Designing a minibinder against an Erwinia lipoprotein

The surface that the binder covers is a face of β-strands bordered by loops, with aromatic and aliphatic side chains lying among charged ones. It belongs to a putative type VI secretion system (T6SS) immunity periplasmic lipoprotein from Erwinia, and the binder is a helical protein of 94 residues. All structures and changes in binding described here are computational predictions, not experimental observations.

Target sequence: MKKSLFLFMVMMLLSGCGLQDYPVFRYQGEVFVPDDNLVCIKSASNDMLTFYTISSTEDDHKTDLAVGRDIKKQYPDTCIRLVLTPGVEYTMLYILNGVKYRVVFDSNGTINRSP

Starting binder sequence: SDKEFLAETIYRFLGDDENEGNDEADANDAKVVLQMFLRRYADDADMLETLLEQIEALIKKYEKSPKGKELMIKALKQIAKEVRQRLKELKAKQ

Computed backbone of the complex, before any changes:
Amino acid sequence: MKKSLFLFMVMMLLSGCGLQDYPVFRYQGEVFVPDDNLVCIKSASNDMLTFYTISSTEDDHKTDLAVGRDIKKQYPDTCIRLVLTPGVEYTMLYILNGVKYRVVFDSNGTINRSP
Amino acid sequence: SDKEFLAETIYRFLGDDENEGNDEADANDAKVVLQMFLRRYADDADMLETLLEQIEALIKKYEKSPKGKELMIKALKQIAKEVRQRLKELKAKQ
């Protein structure tokens, strides 16, 4: 009983750190924001963009703010026109050269790589 | 339509275009995308039923050739269970 209670208390202290494993998307994307109405996907020359969707924390990601379906756009034509609101976090899923990416960014072009 | 977009996103992000030999990474990517849709449609039973239908189709597809897909199948079944639970909660509120 006393050793069991000690082990239980130690286990509770260890779990008190509260760190959870979040699923992290394998390929983190990269964008830049040249002004507050444009987000551009960083890519190599002739990379082919075929799909994207953008949502934001403004409505808890409930709607798509910009969508590209069945597109064939090559660098440098991989910029998406979207008015970016300060204090709002944007998430983009995109497919570039058949590779799937997820990027989180803000109106200043700061990329959030935290899980 | 929203249903067509959901189906296309699932097909493109979760379908046959997986990375070779990395079932854990594929399963993890699938969880990220599917949990995003579950959150997005949390109050929309019709879209959750569509989401569930798409997940179940993927499970059946992968179960036909399950080698190297064990973690993906497990992940899909876990998310399907969560969608079913949310659908129950929505129907109980009527």

At the start, the binder's helix 1 lays F5, T9, R12 and F13 against the strands around target F51 and I95. Helix 2 runs past the target loop from P23 to R26 and reaches target H61, K62 and D64. Mutations always refer to the binder, and each round is compared with the current lead, the best design up to that point.

Round 1. E8D/M36I/R39W is predicted to be severely damaging. In the starting design, E8 in helix 1 forms a salt bridge with target R69 near the like-charged D70. In helix 2, M36 rests on target L93 and R39 has no lasting contact. The variant cannot be placed reliably on the target, so the shorter acid, the β-branched side chain and the bulky ring cannot be judged separately.

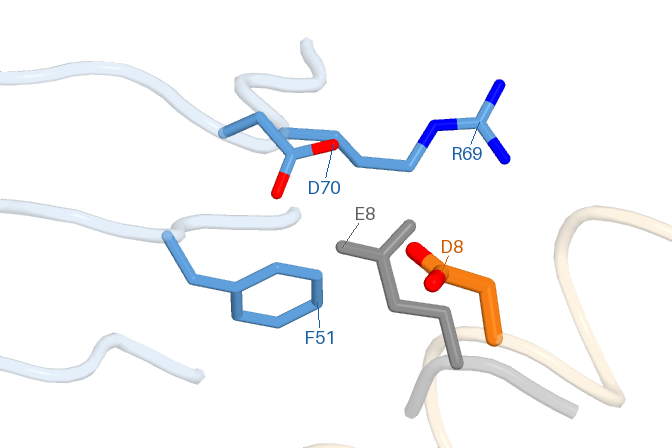
The E8D site beside target F51, R69 and D70, with the old side chain in gray, the new one in orange and target residues in blue. Each close-up shows one of several predicted models, with close polar atoms joined by dashes; the text follows the consensus of the predictions, so the two can differ.

Round 2. With D29P, predicted affinity falls sharply. D29, in helix 2, lies against target F25 and holds R26 through both a salt bridge and a hydrogen bond to its backbone. Proline can supply neither interaction and tends to disrupt helices, which may be why the model finds no dependable binding mode.

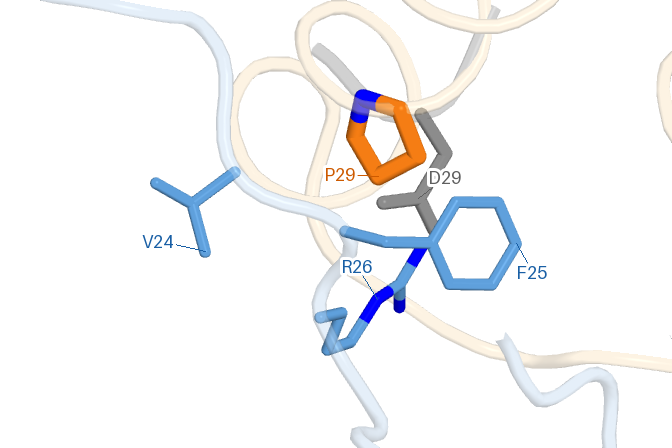
D29P laid onto the earlier design's pose, near target V24, F25 and R26.

Round 3. D29G is also far inferior by the score, and its position on the target is uncertain. Glycine removes the side chain without imposing proline's kink, although it too is a poor helix former. The simplest inference from both substitutions is that the carboxylate facing target R26 matters.

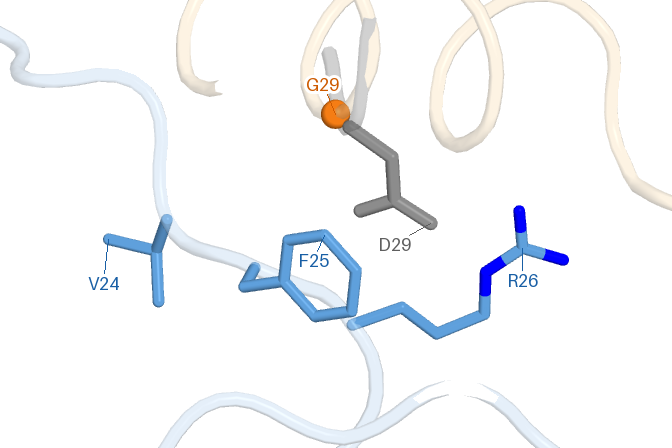
D29G superimposed on the earlier pose, with target V24, F25 and R26.

Round 4. For E8N/D26E/N28H, the predicted effect is strongly negative. The mutations neutralize the partner of target R69, lengthen a helix 2 acid paired with target R26, and put a ring where N28 meets target P23. No trustworthy complex emerges to show which change is responsible.

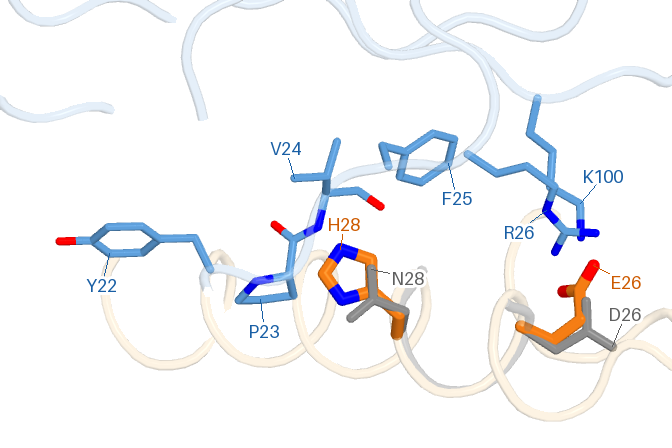
N28H and D26E laid onto the earlier pose, beside target residues Y22 to R26 and K100.

Round 5. R12L is predicted to be highly advantageous. In helix 1, R12 leans on target F51 and I95 while forming a salt bridge with D70. Leucine gives up the bridge and keeps the packing. A compact nonpolar side chain probably suits this hydrophobic patch better than a flexible, charged one that is costly to strip of water. The variant becomes the current lead.

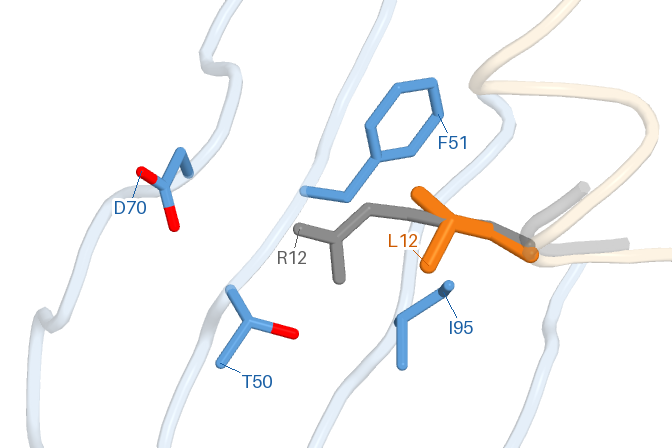
R12L among target T50, F51, D70 and I95.

Round 6. Predicted affinity falls steeply with L14F. Neither side chain at this helix 1 position makes steady contact with the target, yet the interface shifts. Binder V33 gains target L93, but F13 loses target F25, A25 loses R26, and K31 loses P23. The larger ring may disturb the binder's own packing and so alter how its helices are presented.

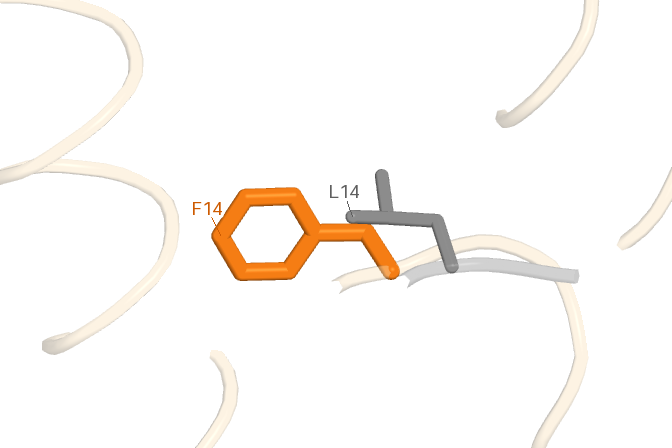
L14F, with no target residue near enough to be drawn.

Round 7. S1L/D26E/A42T scores as far inferior to the current lead. At the N-terminus, L1 only grazes target D64, and loop position 42 stays clear of the target before and after. The clearest change is that E26 lacks the salt bridge D26 makes with target R26. Side-chain length may matter here, but D26E is never tested alone.

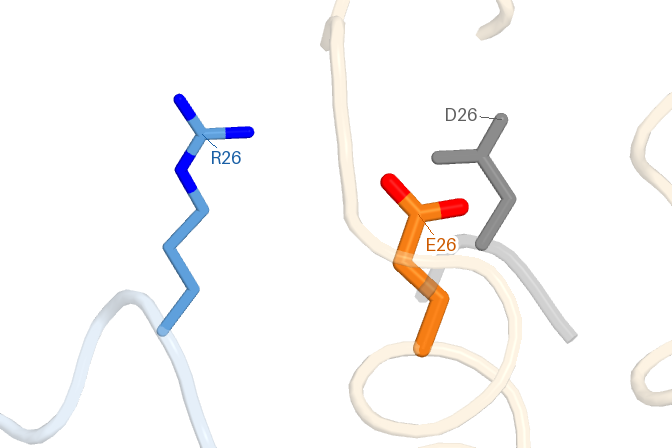
D26E and target R26.

Round 8. The predicted effect of K61M is strongly negative. Binder K61 sits in helix 3 without a persistent target contact, yet the variant has no reliable docked arrangement. The contacts do not explain this result.

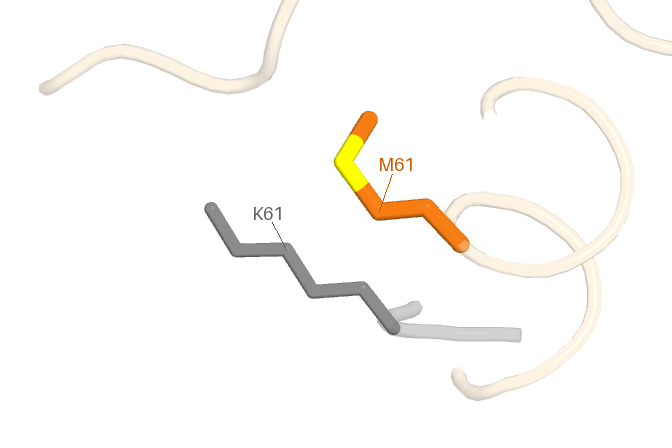
K61M, with no target residue close enough to appear.

Round 9. L12I/K31R/R39E is predicted to be tolerated, with little net change. I12 retains the packing on target F51 and I95 and adds a backbone hydrogen bond to K100. In helix 2, R31 rests on target P23 as lysine does, while E39 makes a backbone hydrogen bond with target K62, which R39 only brushes. The conservative changes at 12 and 31 appear to preserve their roles, though opposing effects could cancel. The current lead stays.

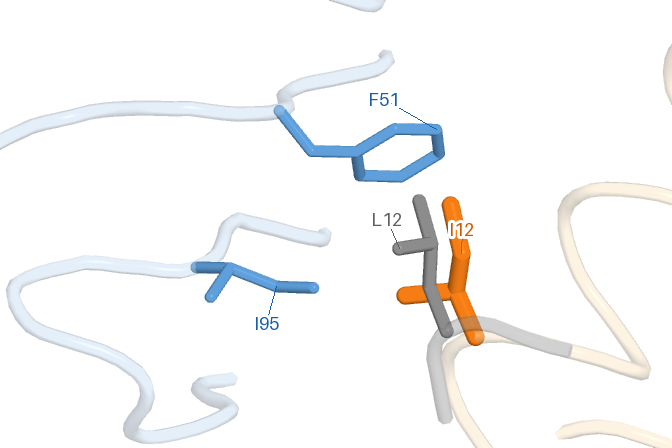
L12I against target F51 and I95.

Round 10. With E8D alone, predicted affinity falls. In the current lead, E8 packs against target R69, and the shorter aspartate forms a salt bridge with it instead. As in round 5, a salt bridge does not mark the favored design. Glutamate's longer reach or greater helix propensity may be worth more.

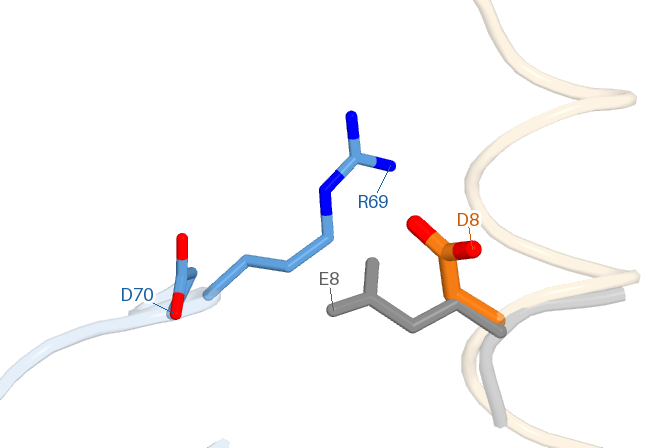
E8D next to target R69 and D70.

Round 11. N28G is predicted to be very damaging and leaves the binding mode unresolved. Glycine removes the side chain that meets target P23 and may loosen helix 2. Histidine here is also part of a disfavored variant in round 4, so the fit of asparagine itself may count.

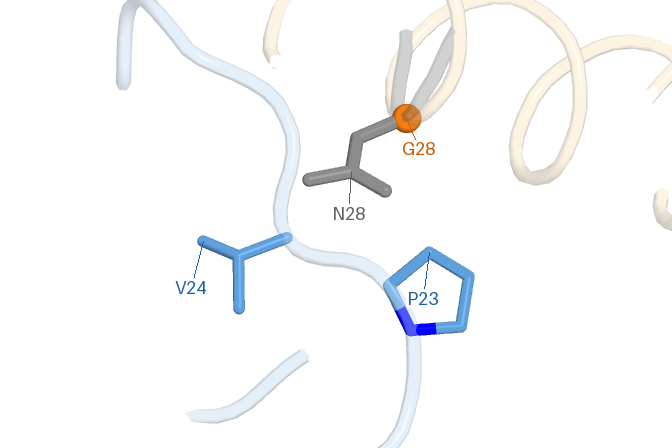
N28G placed on the earlier design's pose, near target P23 and V24.

Round 12. V33L is superior by the score. Valine at this helix 2 position makes only glancing contact with target F25, whereas leucine packs against L93. The longer side chain plausibly fills space over the hydrophobic strand face, and leucine also suits a helix better. The mutation joins R12L in the current lead.

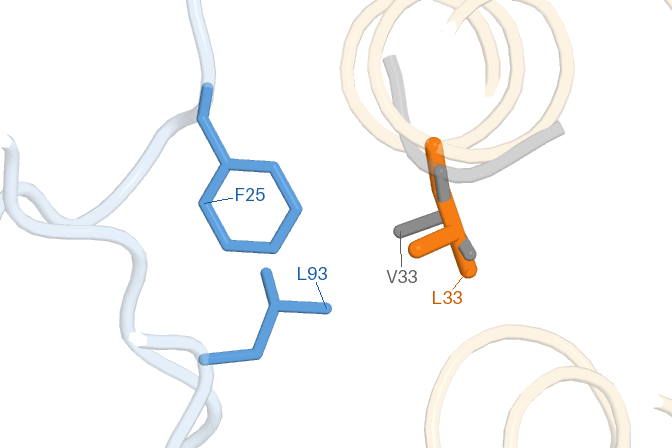
V33L with target F25 and L93.

Round 13. Predicted affinity rises with F5L/M36D/E82R. L5 keeps the phenylalanine's contacts with target F51, T53, V67 and R69 but no longer reaches D64. M36, by now scarcely touching target L93, becomes an aspartate that forms a salt bridge with target R102. Position 82, in helix 4, remains off the interface. Trading a marginal contact for a charge pair is an attractive explanation, but no variant isolates it. All three mutations are carried forward.

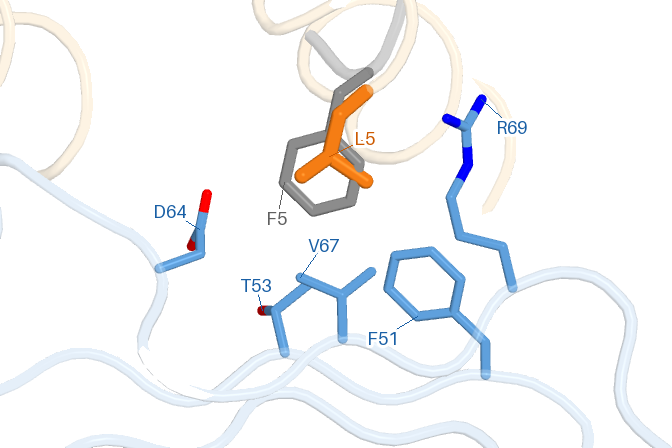
F5L among target F51, T53, D64, V67 and R69.

Round 14. D29E leaves predicted affinity essentially unchanged. Glutamate reproduces the packing on target F25, the salt bridge with R26 and the hydrogen bond to its backbone, and binder F13 gains a backbone hydrogen bond to target K100. Set beside proline and glycine, this suggests that position 29 needs a carboxylate but allows some latitude in length. The current lead keeps D29.

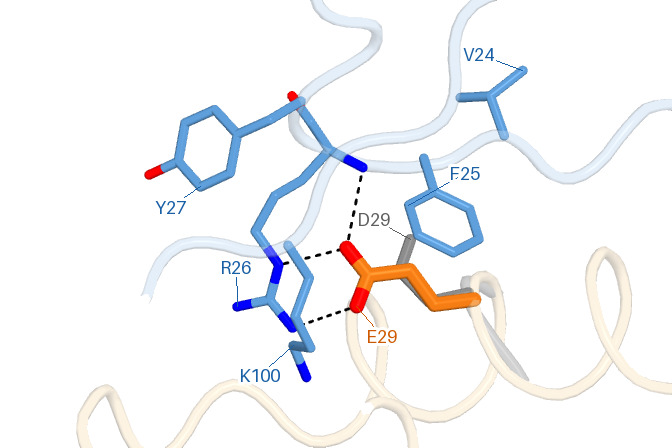
D29E beside target V24, F25, R26, Y27 and K100.

Round 15. F13M is predicted to be tolerated, with no clear gain or loss. Methionine in this helix 1 position still touches target L93, I95 and K100 but gives up F25, F51 and Y94. Binder L5 also loses target F51 and T53, and L12 loses I95. A flexible hydrophobic chain seems able to stand in for the ring, though the thinner contacts do not explain why it fares as well. F13 is retained.

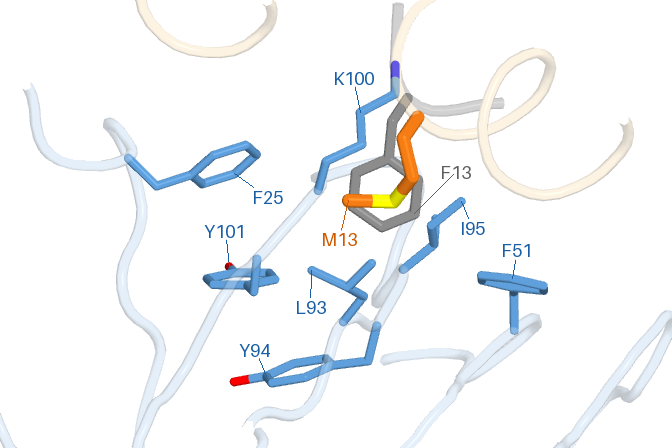
F13M among target F25, F51, L93, Y94, I95, K100 and Y101.

Round 16. For L5K/V32E/D36W, the predicted effect is strongly negative. Charges replace both L5, which lies on the strands around target F51, and V32 of helix 2, which nestles against target P23, V24, F25 and R102. Tryptophan removes the acid paired with R102. Each change could be costly, and without a credible model of the complex their shares remain unknown.

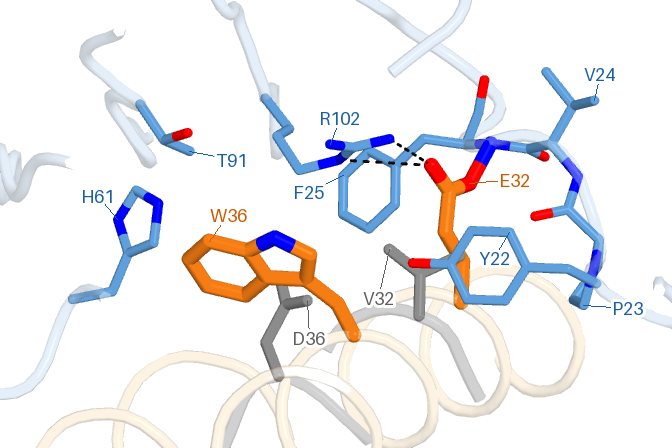
V32E and D36W laid onto the earlier pose, near target Y22 to F25, H61, T91 and R102.

The best design overall is the lead from round 13, carrying F5L/R12L/V33L/M36D/E82R. It is far superior to the starting design by the score, and its interface is predicted with confidence.

Final binder sequence: SDKELLAETIYLFLGDDENEGNDEADANDAKVLLQDFLRRYADDADMLETLLEQIEALIKKYEKSPKGKELMIKALKQIAKRVRQRLKELKAKQ

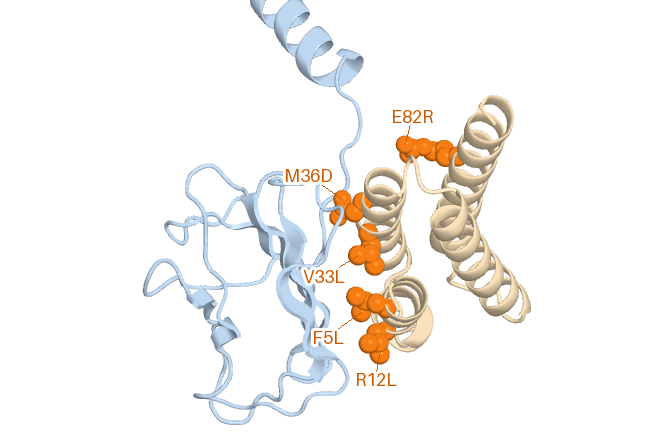
The whole final complex, with the target in pale blue, the binder in pale orange and side chains that differ from the start as orange spheres.

Against this target, the predictions favor a nonpolar center flanked by acidic side chains. Binder L5, T9, L12 and F13 cover the strands around target F51 and I95, while V32 and L33 cover target F25 and L93. Leucine at 12 and 33 has the most direct support, and position 13 accepts phenylalanine or methionine.

Around this center, the predictions favor acids facing the target's arginines: glutamate at 8 for R69, and aspartate or glutamate at 29 for R26. In the final model, binder E20 and D26 also pair with target R26 and D36 with R102, while binder R40 pairs with target D64, though none of these is tested alone. N28 is best kept against target P23.

The predictions disfavor proline or glycine at 29, glycine at 28, aspartate at 8 and arginine at 12. Charges at 5 and 32 are suspect, though seen only in combination. Positions away from the interface also need care, since L14F and K61M are both predicted to be very damaging.